# Shaping a minibinder against a DUF2185 protein

The starting design was a 74-residue minibinder that met its target through two helices and the loop between them. That target was a DUF2185 domain-containing protein from Comamonadaceae. All structures and outcomes here were computed, not measured.

Target: MTWNFLQPRNLAVITTNRVVAGENEVLHVSHDEDDGGWQFLDGAAFAEADALVVGLGRMIDSDPTLAELADLPEGFVAKRRSKSDAWVRERRV

Starting design: NSREELVERLLEEFREIVERIVSEIENDGLPISAKTIRKLLSWIGELLLEKAGGSRRFRRIAEEIIDEVEKMYQ

Backbone model:
């Protein structure tokens, strides 16, 4: 797989235990304006004990469908209803 | 009293979560900005602050913990 993100594979990104465990799919992705960071979430209610930090590359390796979002601009969110549905991008308000 | 006990329990929980997150970052050697770690810890702190009933003591001590961690990544 070609690495298309501007950020390196070891960029620290925010996700959850349930996403990494494979229990839930990544359905909400943000590329944040305030810190240039990325979040990879399942869209469920976020519990404080769920928070996890991993390398960006680990997220892409575990779910290659995320690679499509390499060009998601800062300040945008991408959402999908399931892993098999298309991403819908919108500016975060 | 039970309000003070709740606040102390939630502060202990916050410390444990913070220690786990810092350990994950350090063990995996992940470069992370001070802005990113502060954002994450502030988010977690606000979730626990809500459980603490908006306790001013919780807010103050949680902010001290966040400040200390942020300095590690400057």
């Amino acid at each position: 797989m070609t690495w298309n993100f501007l950020q390196p594979r070891n960029l620290a990104v925010i996700t959850t235990n349930r996403v990494v465990a494979g229990e839930n799919e990544v359905l909400h992705v943000s590329h944040d304006e305030d810190d240039g960071g990325w979040q990879f979430l399942d869209g469920a209610a976020f519990a404080e004990a769920d928070a996890l930090v991993v390398g960006l590359g680990r997220m892409i390796d575990s779910d290659p469908t995320l690679a499509e979002l390499a060009d998601l601009p800062e300040g945008f969110v991408a959402k999908r209803r399931s892993k098999s549905d298309a991403w819908v991008r919108e500016r975060r308000v | 009293n039970s309000r003070e006990e709740l606040v102390e329990r939630l502060l202990e929980e916050f410390r444990e979560i913070v220690e786990r997150i810092v350990s994950e970052i350090e063990n995996d050697g992940l470069p992370i900005s001070a802005k990113t770690i502060r954002k994450l810890l502030s988010w977690i702190g606000e979730l626990l602050l809500e459980k603490a009933g908006g306790s001013r003591r919780f807010r103050r001590i949680a902010e001290e913990i966040i400040d200390e961690v942020e300095k590690m990544y400057q």

The binder's first helix lay along target residues Glu48 to Val53, while its loop rested on the target's Asn10, Ala12 and Val53 to Gly55. Its second helix ran from the target's acidic Asp32, Asp34 and Asp35, past Ile14 and Phe46, to Glu48.

Each candidate was made from the working design, the best so far, and its substitutions were kept only if it did better.

## 1. Arg20Phe and Leu48Arg

With Arg20Phe and Leu48Arg, the complex was predicted to be far more loosely bound. In the first helix, Arg20 had hydrogen-bonded to the target backbone at Ala49 and Ala51, which phenylalanine's ring cannot do. In the second, Leu48 had leaned on the target's Glu48. No reliable pose emerged, and neither change could be singled out.

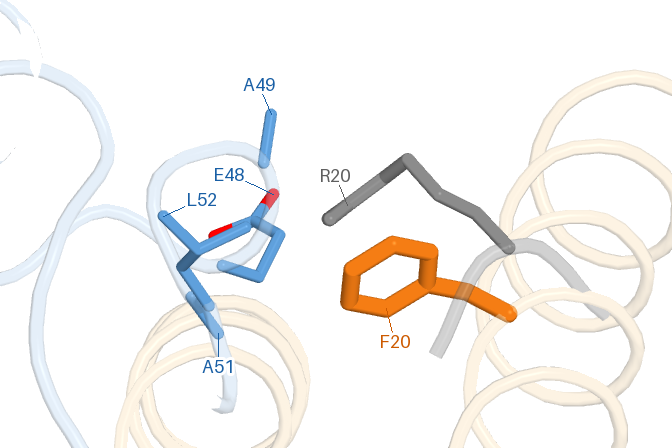
Arg20Phe laid onto the earlier pose near target Glu48, Ala49 and Ala51, with the old side chain gray, the new orange and target residues blue. The close-ups each come from a single predicted structure, whose polar contacts are dashed; the discussion ignores those that don't recur across predictions.

## 2. Glu19Arg and Trp43Arg

Glu19Arg with Trp43Arg, against the working design, gave stronger predicted binding, and both were carried forward. Position 19, in the first helix, made no lasting contact before or after. In the second, Arg43 lay against the target's Phe46, as tryptophan had. Binder Leu40 now reached Phe46 too, and Ile44 reached target Glu48, though Arg20 lost its bond to Ala49. Added positive charge may have suited this acidic target, but neither substitution was tested alone.

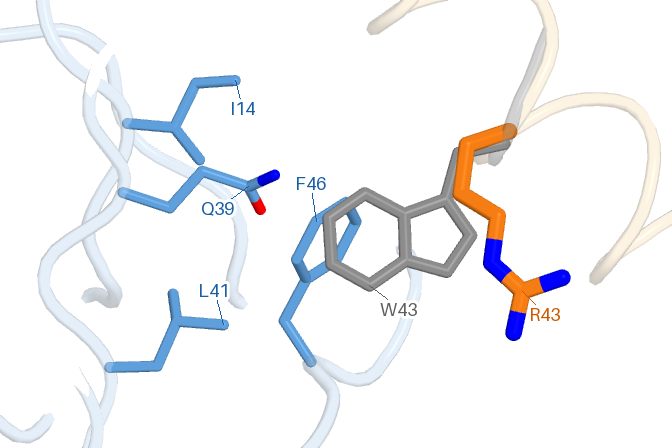
Trp43Arg beside target Gln39 and Phe46.

## 3. Leu40Asn

The predictions placed Leu40Asn far below the working design. From the second helix, leucine had touched the target's Ile14 and Phe46; asparagine kept only Ile14. A polar amide probably suited this oily patch poorly, despite new hydrogen bonds elsewhere.

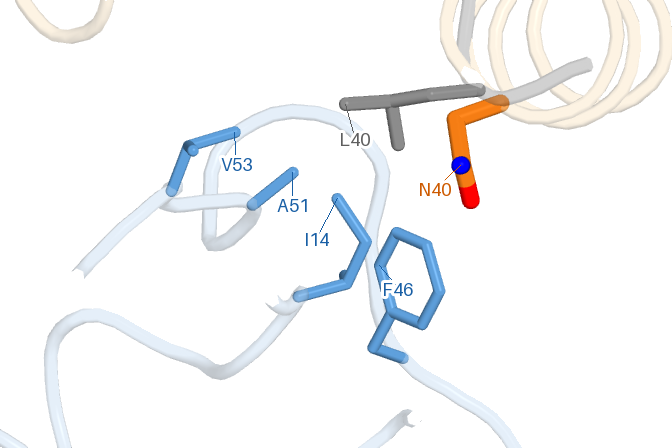
Leu40Asn near target Ile14 and Phe46.

## 4. Arg20Lys and Leu47Met

Through Arg20Lys and Leu47Met, the expected affinity fell. Lys20 traded the bond to the target's Ala51 backbone for one to Asn17, and touched Leu52. Met47, in the second helix, spread from target Glu48 onto Phe46 and Ala47. Binder Glu24 also lost its bond to the target's Val53 backbone. Perhaps those backbone bonds mattered more than the added packing.

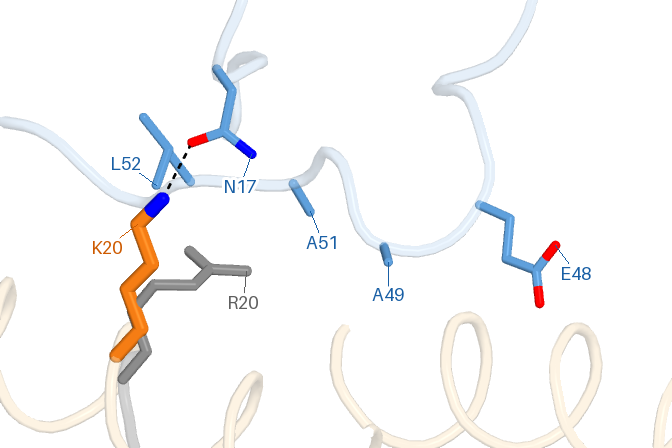
Arg20Lys near target Asn17, Ala51 and Leu52.

## 5. Leu30Phe

For Leu30Phe, the computed verdict was much worse. This loop position touched the target's Ala12, Val53, Val54 and Gly55 with either side chain, so the contacts did not explain the drop. The site may have fitted leucine's shape closely.

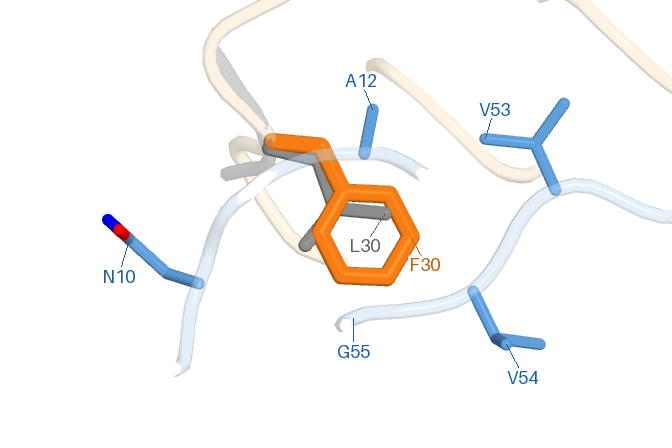
Leu30Phe beside target Ala12, Val53, Val54 and Gly55.

## 6. Lys39Glu and Leu40Phe

With Lys39Glu and Leu40Phe, the modelled complex seemed much looser. Lys39, in the second helix, had formed salt bridges with the target's Asp32, Asp34 and Asp35; glutamate instead put like charge beside Asp35, which binder Lys35 and Thr36 also released. Phe40 kept target Ile14 but exchanged Phe46 for Ala12 and Val53. Charge reversal was a plausible cause, though not isolated.

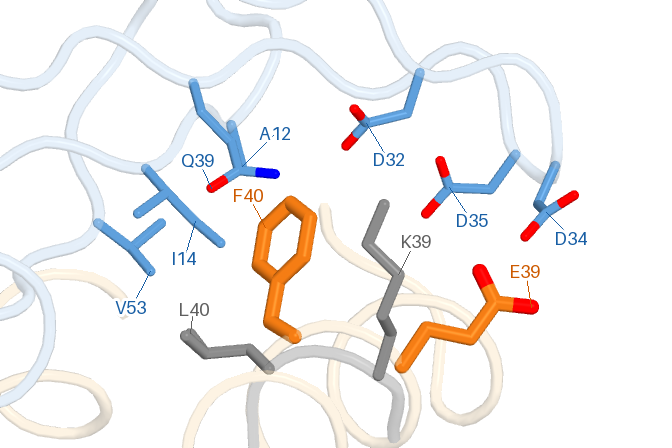
Leu40Phe and Lys39Glu near target Ile14, Asp32, Asp34 and Asp35.

## 7. Ile17Arg and Lys51Asp

Ile17Arg with Lys51Asp was predicted to bind far more weakly than the working design. In the first helix, Ile17 had rested on the target's Glu48; arginine hydrogen-bonded to the backbone there and at Ala49. However, Asp51, in the second helix, gave up lysine's salt bridge to Glu48. The binder also lost Arg20's bond to target Ala51 and its packing on Phe46, losses that apparently outweighed the gains.

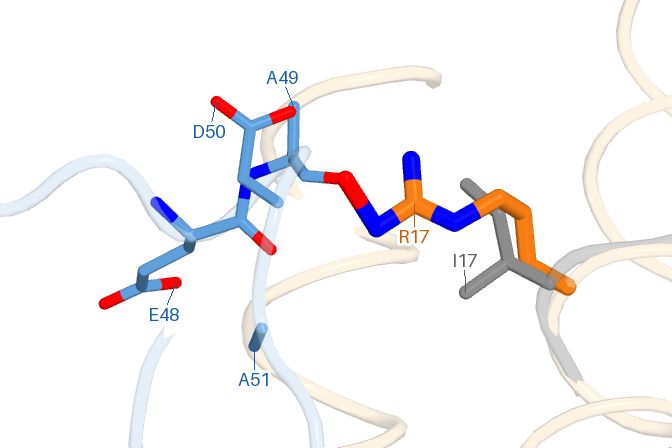
Ile17Arg beside target Glu48 and Ala49.

## 8. Glu24Leu

The calculations put Glu24Leu below the working design. This first-helix position still touched the target's Leu52, but leucine could not replace glutamate's hydrogen bond to the Val53 backbone. That polar anchor was probably worth keeping.

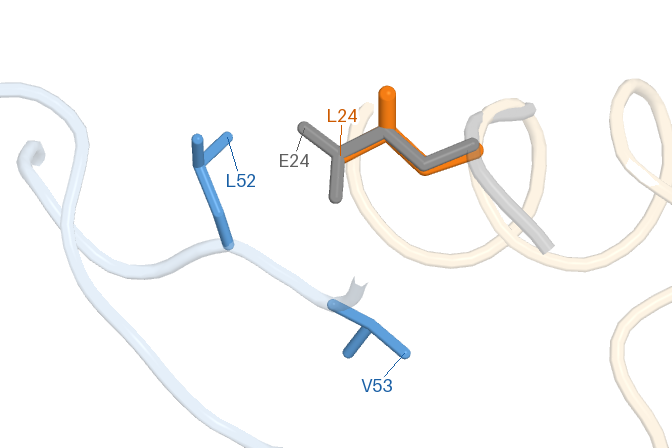
Glu24Leu beside target Leu52 and Val53.

## 9. Glu13Met

When Glu13Met was introduced, predicted affinity fell sharply. In the first helix, Glu13 had sat near the like-charged target Glu48, which methionine only grazed. Removing repulsion might have been expected to help. Binder Leu40 lost target Phe46 while Ile17 and Arg20 gained Ala49, but these shifts offered no clear explanation.

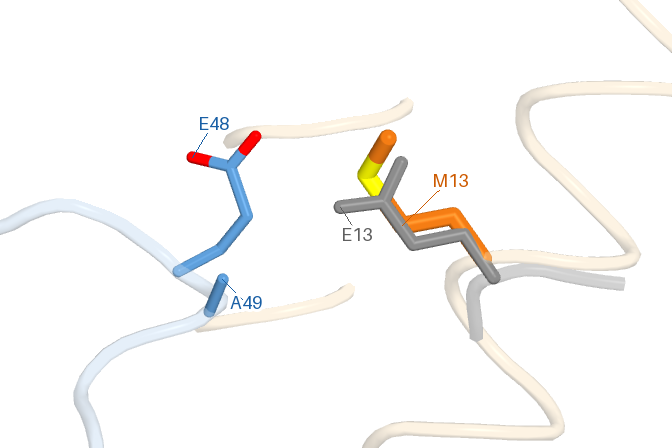
Glu13Met near target Glu48 and Ala49.

## 10. Leu30Tyr and Lys39Asn

Leu30Tyr with Lys39Asn came out far worse in the predictions, with no dependable pose. One substitution put a ring where leucine had nestled against the target's Ala12 and Val53 to Gly55; the other removed the charge facing its aspartates. Either could have been responsible.

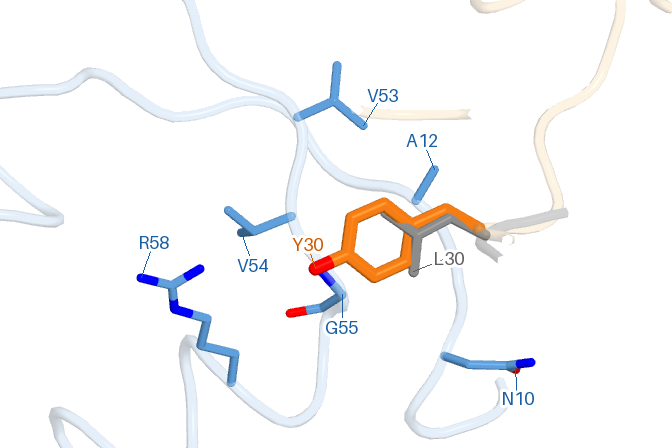
Leu30Tyr near target Ala12, Val53, Val54 and Gly55.

## 11. Glu24Leu and Leu40Met

With Glu24Leu and Leu40Met, the complex was expected to be much less tightly bound, and its pose was uncertain. Glu24Leu alone had cost less, suggesting that flexible methionine was a poor stand-in for leucine against the target's Ile14 and Phe46, at least in this combination.

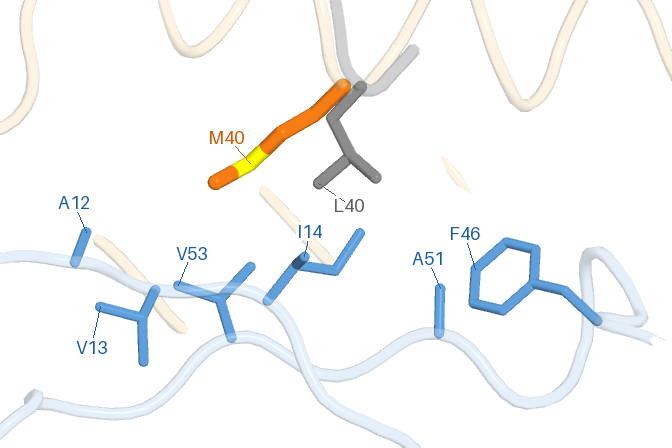
Leu40Met near target Ile14 and Phe46.

## 12. Leu30Val and Leu47Ala

Leu30Val with Leu47Ala, beside the working design, gave far weaker modelled binding. Val30 no longer reached the target's Val53, although binder Ile32 now did, and Ala47 scarcely met target Glu48, where leucine had packed. Binder Glu24 also lost its bond to Val53. Shortening both side chains probably left the interface underfilled.

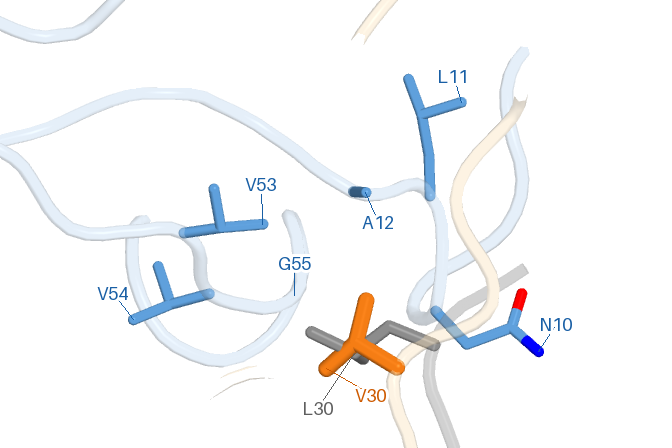
Leu30Val beside target Ala12, Val53, Val54 and Gly55.

## 13. Leu40Trp

The predictions placed Leu40Trp about level with the working design, so leucine stayed. Tryptophan kept the target's Ile14, gave up Phe46 and reached Ala12, Val13 and Val53. There seemed to be room for a large ring, but broader contact brought no clear benefit.

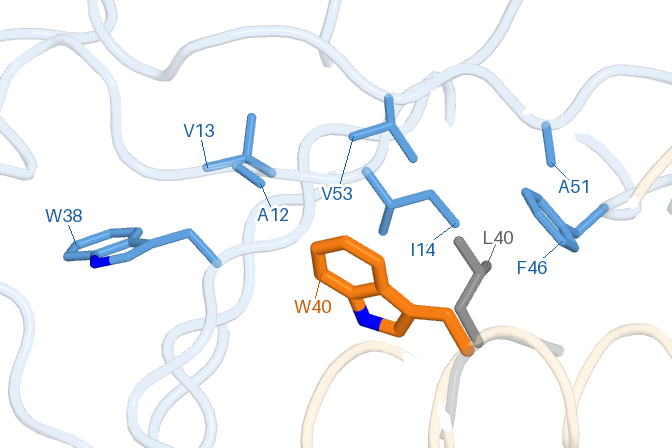
Leu40Trp among target Ala12, Val13, Ile14, Phe46 and Val53.

## 14. Lys51Asn

Through Lys51Asn, the computed affinity declined. The short, neutral asparagine hardly reached the target's Glu48, and no other contact changed. That pointed to the value of lysine's salt bridge.

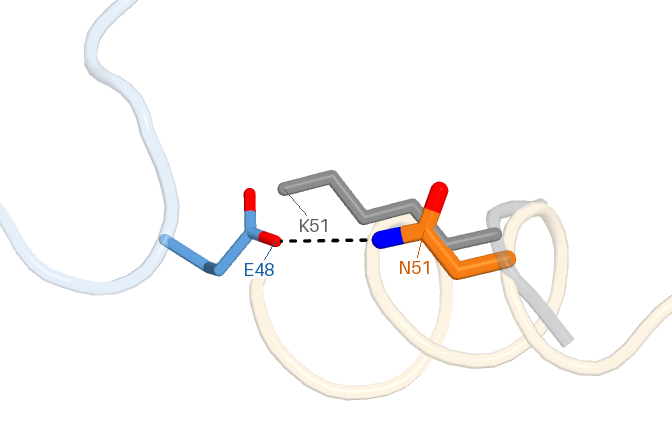
Lys51Asn near target Glu48.

## 15. Arg20Val and Lys39Asn

For Arg20Val with Lys39Asn, the predicted result was much worse. Val20 lost arginine's bond to the target's Ala51 backbone and found no stable partner. Asn39 hydrogen-bonded to target Asp35 but could not supply the salt bridges. Both losses may have contributed.

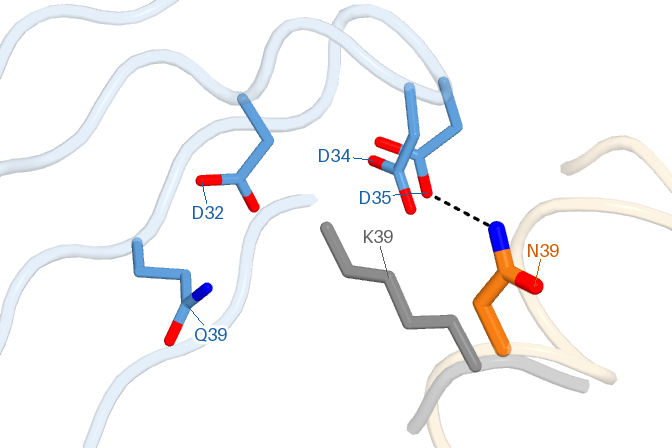
Lys39Asn near target Asp32, Asp34 and Asp35.

## 16. Lys39Arg

With Lys39Arg, the modelled complex seemed far more loosely bound. Arginine retained the salt bridges to the target's Asp32, Asp34 and Asp35, so the contacts left this unexplained. Charge alone was apparently insufficient; lysine's compact tip may have fitted better.

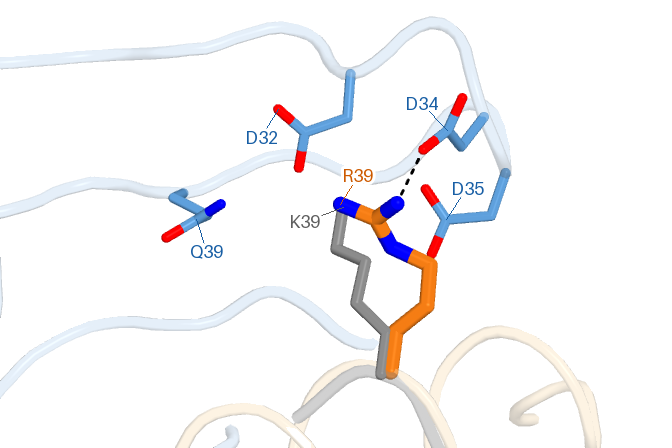
Lys39Arg beside target Asp32, Asp34 and Asp35.

## 17. Pro31Ile

Pro31Ile, against the working design, gave stronger predicted binding and was carried forward. In the loop, proline had only rested on the target's Asn10. Ile31 also touched Leu11 and formed backbone-to-backbone hydrogen bonds with Asn10 and Ala12, while binder Gly29 bonded to Asn10. Proline lacks a backbone NH, so replacing it probably enabled this strand-like pairing. Binder Arg43 also gained a bond to target Gln39, though Ile25 left Val53 and Leu40 left Phe46.

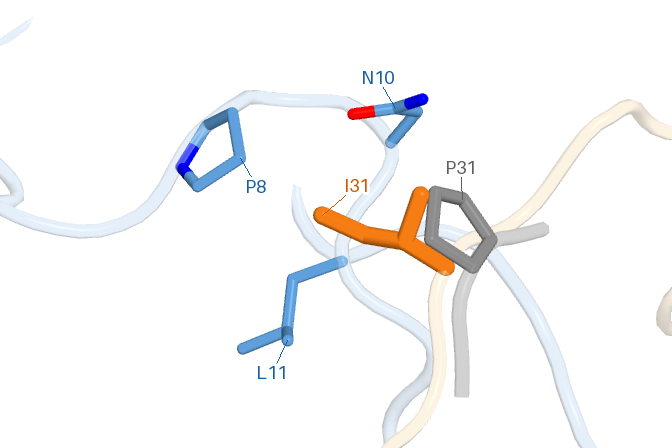
Pro31Ile beside target Pro8, Asn10 and Leu11.

## 18. Ile31Trp

The calculations put Ile31Trp roughly level with the working design, so isoleucine remained. Tryptophan lost the packing on target Asn10 but kept Leu11 and the backbone bonds to Asn10 and Ala12. This suggested that the backbone mattered more here than the side chain.

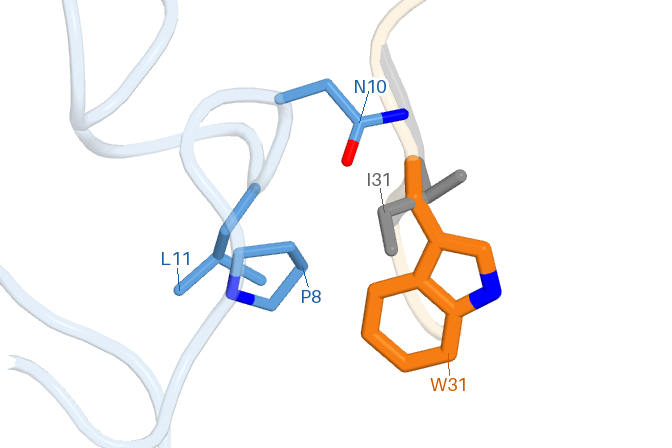
Ile31Trp beside target Pro8, Asn10 and Leu11.

## What the predictions favored

The best design was candidate 17, carrying Glu19Arg, Pro31Ile and Trp43Arg. It had a confidently modelled interface and was predicted to bind far better than the starting design.

Final design: NSREELVERLLEEFREIVRRIVSEIENDGLIISAKTIRKLLSRIGELLLEKAGGSRRFRRIAEEIIDEVEKMYQ

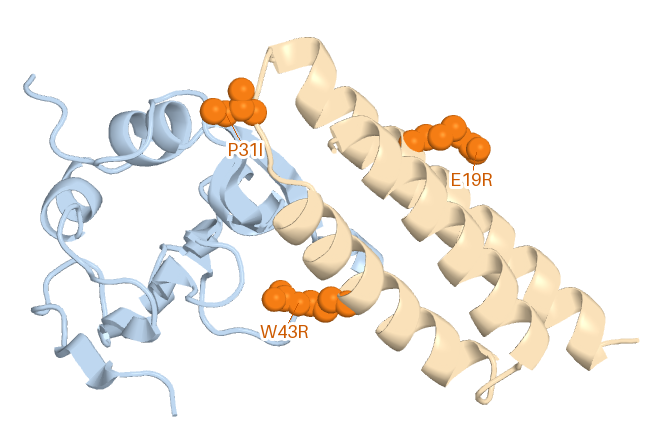
The final complex, with the target pale blue, the binder pale orange and side chains that differ from the start as orange spheres.

In the loop, the predictions favored leucine at binder position 30, against the target's Ala12 and Val53 to Gly55. At 31 they favored a backbone free to pair with target Asn10 and Ala12, with isoleucine or tryptophan serving about equally.

In the second helix, they favored lysine at 39 for the target's aspartates, lysine at 51 for its Glu48, and leucine or tryptophan at 40 over its Ile14. Arginines at 43 and, in the first helix, 19 helped as a pair. That first helix also did best with Glu24 and, on evidence from paired substitutions only, Arg20, both bonding to the target backbone.

The predictions argued against proline at 31, an aromatic ring at 30, asparagine at 40 or 51, and methionine in place of Glu13. Even arginine for Lys39 was costly, a reminder that keeping a charge and its partners did not guarantee keeping the predicted affinity.